Designing a nanobody against RNA polymerase subunit sigma-24

The target is RNA polymerase subunit sigma-24 from Verrucomicrobiota, possibly a single domain of it: MEHAESLFQTHSGSGDALSEDRIFERTWAETLVTGGLDRLAAFYKTEGKEKLFEELRVFLPGSEAPLPSYAALAVRLGTQESTLRSHVTRLRARYREALREEVRHTVQTDGEVDAELRELLRVLTAS

The starting nanobody, numbered sequentially along its chain: QVQLVESGGGSVQAGGSLRLSCAASGYTLSDYIVGWFRQAPGKEREGVAALSGVNGKTYYADSVKGRFTVSLDNAKNTVYLQMNSLKPEDTALYYCAANFGIFIRGLDDNYFDYWGQGTQVTVSA

Backbone model:
């Protein structure tokens, strides 16, 4: 199971003190992201697609790493660009759904989910 | 399913202004990176501008920097491209595109999952 820390690799600010609110927000965000990634990985495992998930997870939000070109990746994986593009589009959509499900458990109503997801994503960019 | 509909295109004389709109349905653009692309006759499609709905950062092609501004209206779930000081070389079919993401990775169209059908901008001398 992969933790949210793989999306952040390095905690911010060891030389700068973080406020208690920012530490709390980061812990909250890491918990939800970890849960979302676990949910997503479990879905791909159920489909027998664990290897596909590991190959394409670089395309998920939260990473600042340069993305490989579809052309180069298609050659490396022995497949077509159109196939990879479809896989990545579906992966991103499913991850968004997984994060929404994690967030749903933290709010009272469905109407609050989009605002809370936005807050999660904001905290991820503040690091 | 994300659907993107562009509007606001038209004809204008050089030096004029237009504002393009990209209305989204299906998902909230504040979770997405939104890009504007254009394709002139006989040329490859090129990226013009992008905005991260999450962190508000923007990125512009050098050819439009200082003249074009991209912005997001969360309440209307709509992204705008304000185009000022238009030149004949800005004549093109303009597309809106989006993907779920936080950080703008550049203006390559390979990074965008969802696309509108385009709106025409024509700038006469």

Every structure here is computed, and every verdict on binding is a prediction drawn from a modelled interface rather than a measurement.

1. The first step changes the nanobody's Y to R at position 27 and S to V at position 30, both in CDR1. Y27 rests against target R96, while S30 touches and hydrogen-bonds to target R118. With these replacements, is predicted binding tightened or loosened? Seemingly neither. R27 forms a salt bridge with target E97 but sits near the like charges of target R96 and R100, and V30 touches R118 without the hydrogen bond. Gains and losses may cancel. The starting design remains the template, the best design so far on which each step builds.

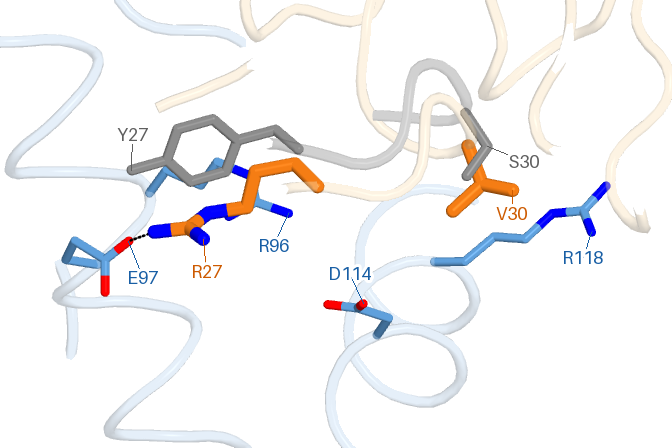
Y to R at position 27 and S to V at position 30, with old side chains gray, new ones orange, and target R96, E97, D114 and R118 blue. Each close-up shows one of several predicted models, with close polar atoms joined by dashes; a bond that most other predictions lack is treated as absent in the text.

2. In the nanobody's CDR3, D113 makes a salt bridge with target R92 and lies against target T89, hydrogen-bonding to it. How would you describe the impact of D to N at position 113 on modelled binding? Strongly negative, most likely. The variant cannot be placed reliably on the target. Asparagine has nearly the shape of aspartate but no charge, which suggests that the pairing with R92 matters. D113 stays.

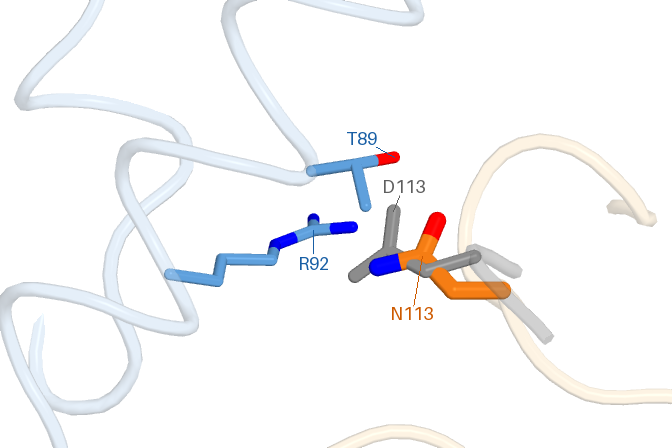
D to N at position 113, with target T89 and R92.

3. Also in CDR3, F103 lies along the target's loop residues G62, S63 and E64 and reaches its helical T125. With F to Y at position 103, is the variant predicted to bind more tightly than the template does? Yes, more tightly. The ring gives up S63, keeps its other neighbours and adds a hydrogen bond to E64. A hydroxyl probably suits this fairly polar patch. Y103 enters the template.

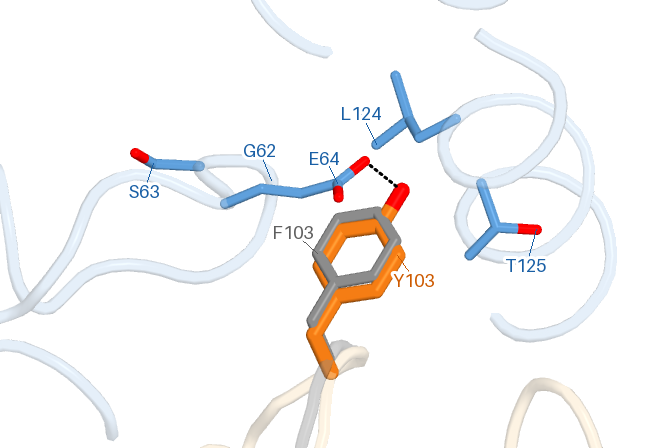
F to Y at position 103, with target G62, S63, E64, L124 and T125.

4. The nanobody's F100 nestles among target P61, Y95, R96, L99 and L121. Is a variant with D in its place, F to D at position 100, expected to keep, gain or lose binding? It is likely to lose a great deal. No trustworthy arrangement of the complex emerges. A short, charged side chain presumably cannot fill this largely hydrophobic pocket, and would be costly to strip of water. The template keeps F100.

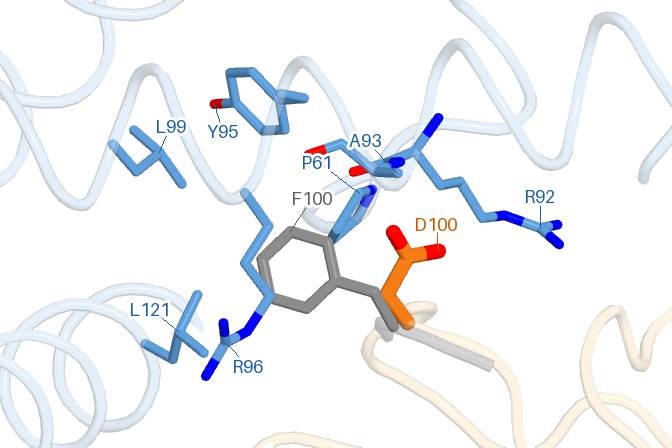
F to D at position 100, laid onto the template's pose among target P61, Y95, R96, L99 and L121.

5. Next along CDR3, G101 only grazes target P61. With G to A at position 101, how does the variant bind compared with the template? In the model, it binds about as the template does. A101 brushes target T125, the nanobody's I102 gains target Y95 and L124, and its Y103 gains target L60. In CDR1, however, S30 no longer rests on target R118, and D31 loses both its salt bridge to target R96 and its closeness to target D114. These shifts appear to balance, and G101 is retained.

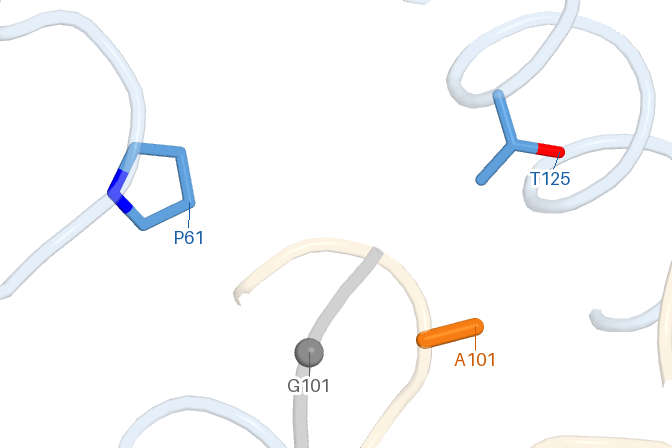
G to A at position 101, with target P61 and T125.

6. This step pairs N to W at position 99 with Y to Q at position 111, both in CDR3. N99 hardly reaches target R92, while Y111 leans on target L67 and has a backbone hydrogen bond with R92. How does the variant compare with the template in predicted affinity? It outperforms the template. W99 lies against R92, and Q111 preserves the tyrosine's contacts. Elsewhere, the nanobody's V54 gains target T125, its I102 gains target L124, and its D31 is no longer near target D114. A broad aromatic ring is a plausible partner for arginine, but neither replacement can be credited alone. Both are carried forward.

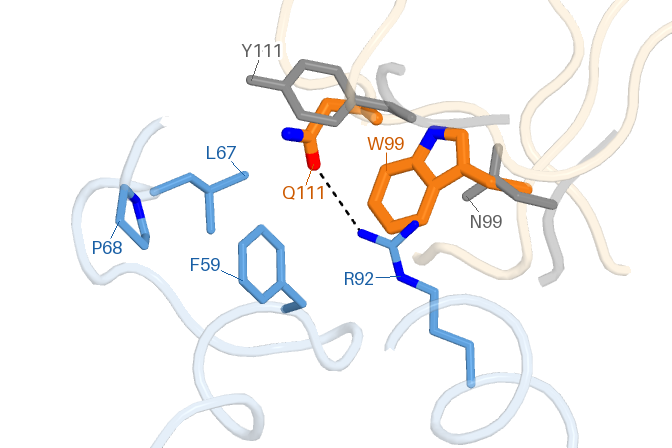
N to W at position 99 and Y to Q at position 111, with target F59, L67, P68 and R92.

7. In the updated template, G101 still just skims target P61. With G to A at position 101 in this setting, is modelled binding tightened or loosened? Greatly loosened, by the look of it. A101 also skims P61, and the nanobody's F100 loses touch with target Y95, a small change that hardly explains so large a drop. A replacement tolerated in one template need not be tolerated in the next. Glycine stays.

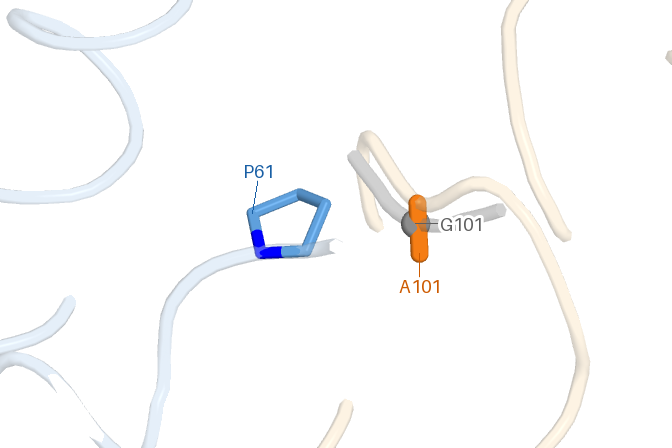
G to A at position 101, with target P61.

8. The nanobody's Y32, in CDR1, rests on target R96, and its V54, in CDR2, meets target L121 and T125. How would you describe the impact on predicted binding of Y to W at position 32 together with V to Y at position 54? Severely negative, most likely. The model settles on no dependable binding mode. Both new side chains are larger, so crowding is a reasonable guess, though either could be responsible. Neither is adopted.

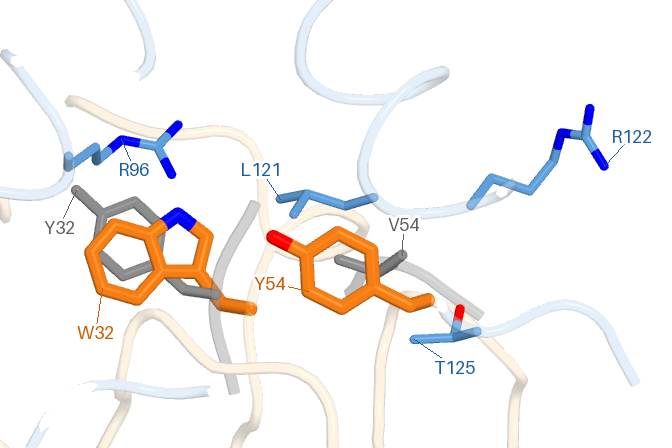
Y to W at position 32 and V to Y at position 54, with target R96, L121, R122 and T125.

9. In the template, W99 lies against target R92, and Y103 now hydrogen-bonds to the backbone of target L124. With W to D at position 99 and Y to T at position 103, is the variant expected to bind more tightly? No, far less tightly. Its placement is too uncertain for contacts to be read. Removing both rings probably sacrifices surface contact that an acid near R92 cannot make up, although the two effects cannot be separated. W99 and Y103 remain.

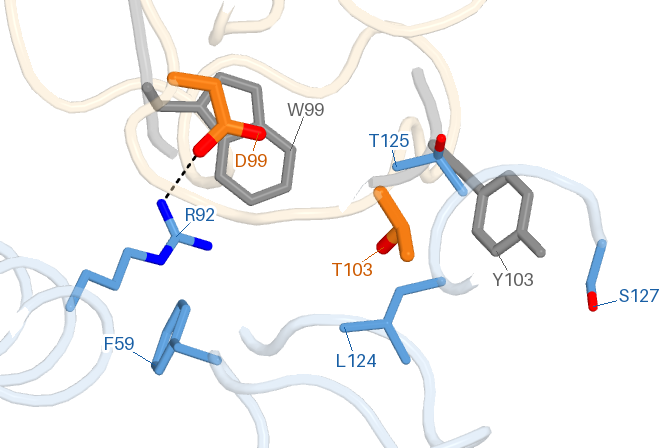
W to D at position 99 and Y to T at position 103, with target F59, R92, L124, T125 and S127.

10. The nanobody's G101 has only its glancing contact with target P61. With G to V at position 101, is the variant expected to keep, gain or lose binding? It is likely to lose heavily. V101 presses on target L121 and T125, and the nanobody shifts. Its I102, Y103 and R105 find new contacts, but its F100 loses target P61 and Y95, and its V54 loses T125. Together with the alanine results, this suggests that a side chain here brings no net benefit and can unseat F100. The template is unchanged.

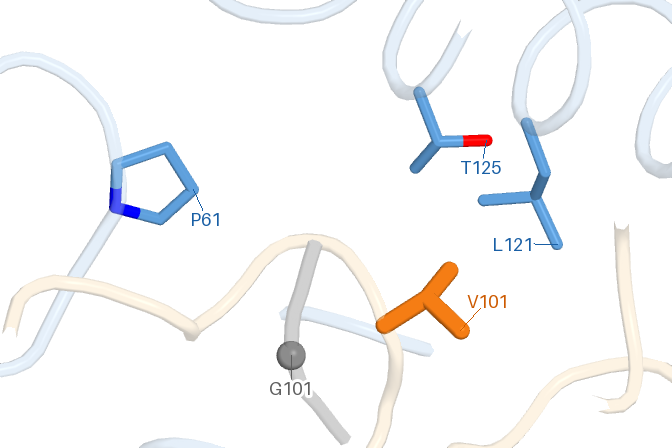
G to V at position 101, with target P61, L121 and T125.

11. In CDR3, N110 touches target Y70 and R85 and hydrogen-bonds to the latter, while D113 holds target T89 and R92. With N to S at position 110 and D to L at position 113, how does the variant bind compared with the template? It is predicted to bind much more weakly, and no credible complex is found. Leucine can supply neither the salt bridge nor the side-chain hydrogen bond. Step 2 suggests that losing the aspartate could be enough, leaving the serine's share unknown. Both replacements are dropped.

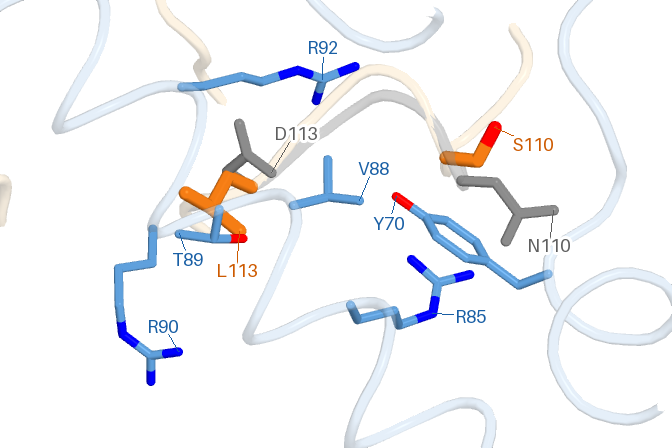
N to S at position 110 and D to L at position 113, laid onto the template's pose beside target Y70, R85, T89 and R92.

12. Back in CDR1, D31 forms a salt bridge with target R96 and touches target L121. With D to T at position 31, how does the variant compare with the template in computed affinity? It outperforms the template by a wide margin. T31 hydrogen-bonds to R96 and fits against target L117, R118 and L121. The nanobody's T28 now reaches target D114, and its G53 and V54 gain backbone hydrogen bonds with R118. A small, neutral side chain with both a hydroxyl and a methyl probably suits a spot bordered by arginines, leucines and the acidic D114, letting CDR1 and CDR2 settle in. T31 joins the template.

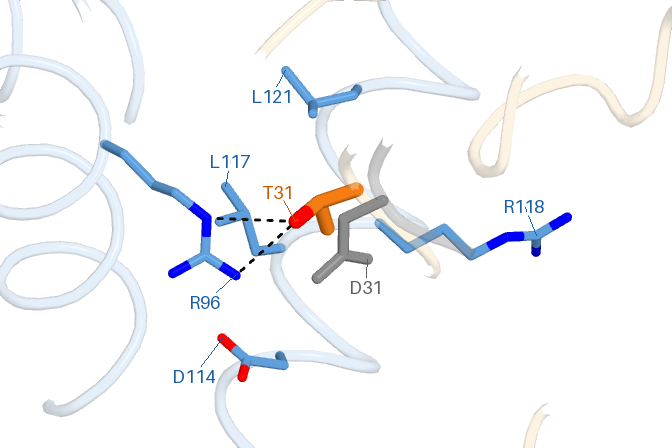
D to T at position 31, with target R96, D114, L117, R118 and L121.

13. The neighbouring nanobody residue, S30, rests on target R118. With S to E at position 30, is predicted binding tightened or loosened? Neither, it seems. E30 touches target D114, A115 and R118 and hydrogen-bonds to the A115 backbone, while the nanobody's Y103 gains a hydrogen bond to target H11. The cost of bringing an acid near D114 may offset the added contacts. The template keeps S30.

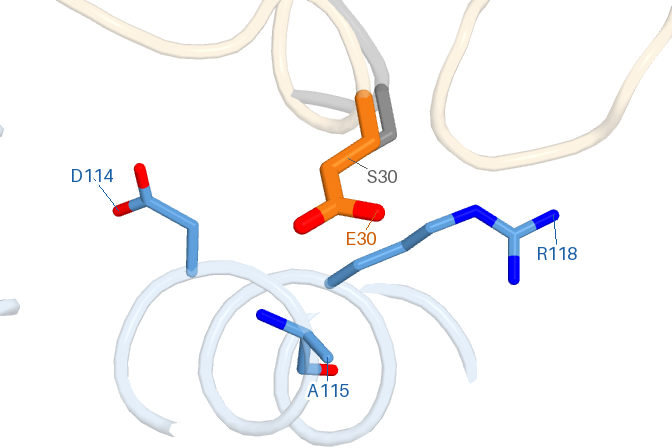
S to E at position 30, with target D114, A115 and R118.

14. The nanobody's N110 sits against target Y70 and holds target R85 through both backbone and side-chain hydrogen bonds. How would you describe the impact of N to Q at position 110 on modelled binding? Negligible, most likely. Q110 keeps Y70 and the backbone bond but loses the side-chain bond, and the nanobody's T31 slips off target L121. That side-chain bond therefore seems dispensable. With nothing gained, N110 stays.

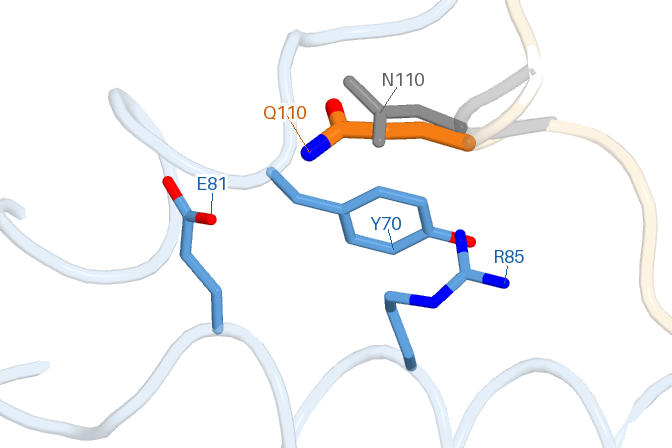
N to Q at position 110, with target Y70, E81 and R85.

15. The template's T31 hydrogen-bonds to target R96 and contacts target L117, R118 and L121. With T to E at position 31, is the variant predicted to bind more tightly than the template does? No, less tightly. E31 makes a salt bridge with R96 and still touches both leucines, but it lies near the like charge of target D114. The nanobody's Y32 no longer rests on R96, and its G53 and V54 lose their backbone bonds with R118. Since both acids trail threonine, a negative charge here probably costs more than the salt bridge returns. T31 is retained.

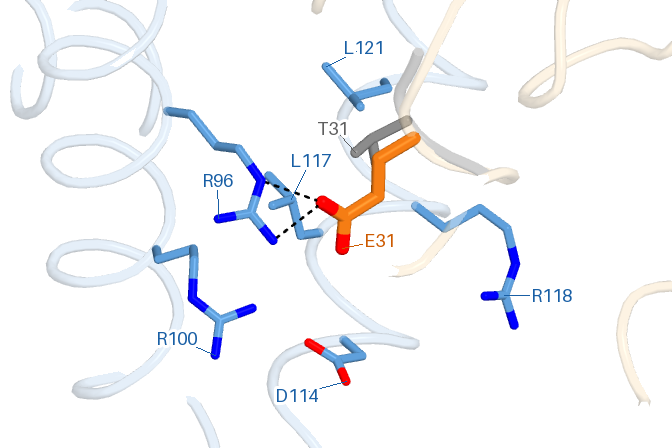
T to E at position 31, with target R96, R100, D114, L117, R118 and L121.

16. The nanobody's F100 is now surrounded by target P61, R92, Y95, R96, L99 and L121. With F to I at position 100, is the variant expected to keep, gain or lose binding? It is likely to lose a great deal, and its position on the target cannot be pinned down. Isoleucine, like aspartate before it, falls far short, so hydrophobic character alone seems insufficient: the pocket probably needs the reach and flat face of a ring. F100 stays.

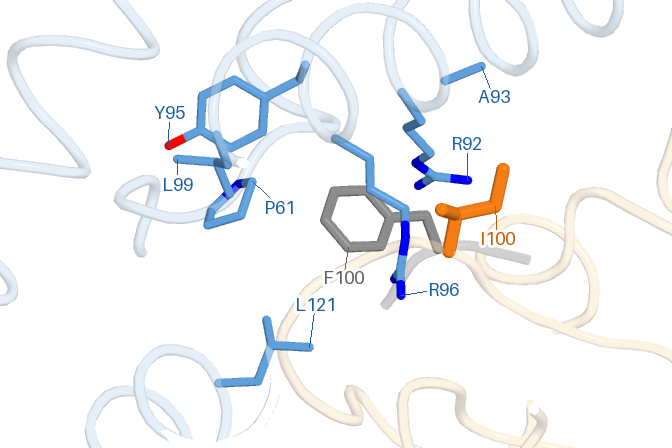
F to I at position 100, laid onto the template's pose among target P61, R92, Y95, R96, L99 and L121.

The best design overall is the template from step 12, which has a confidently modelled interface and is predicted to bind far better than the start. It carries D to T at position 31, N to W at position 99, F to Y at position 103 and Y to Q at position 111.

Its sequence is: QVQLVESGGGSVQAGGSLRLSCAASGYTLSTYIVGWFRQAPGKEREGVAALSGVNGKTYYADSVKGRFTVSLDNAKNTVYLQMNSLKPEDTALYYCAAWFGIYIRGLDDNQFDYWGQGTQVTVSA

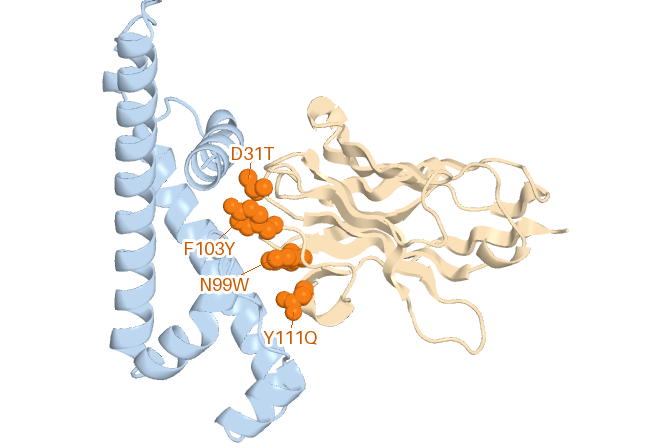
The whole final complex, with the target pale blue, the nanobody pale orange and the side chains that differ from the start as orange spheres.

For this target, the predictions favor a binder anchored through CDR3, with phenylalanine at position 100 in the pocket around target P61, Y95, L99 and L121, and aspartate at position 113 facing target T89 and R92. They also favor tyrosine at position 103, near target E64 and T125, and tryptophan at position 99 with glutamine at position 111, which are supported only as a pair. The nanobody's I102 and R105 contact the target's loop from P61 to L67, but are never varied.

In CDR1, the predictions favor a small, uncharged hydrogen-bonding residue at position 31, with threonine fitting between target R96 and the helix bearing L117, R118 and L121. Nanobody positions 27, 30 and 110 tolerate the replacements tried without improving. The things to avoid in the binder are an acid at position 31, loss of the ring at 100 or the charge at 113, a side chain at 101, and the joint removal of the rings at 99 and 103 or joint enlargement of 32 and 54.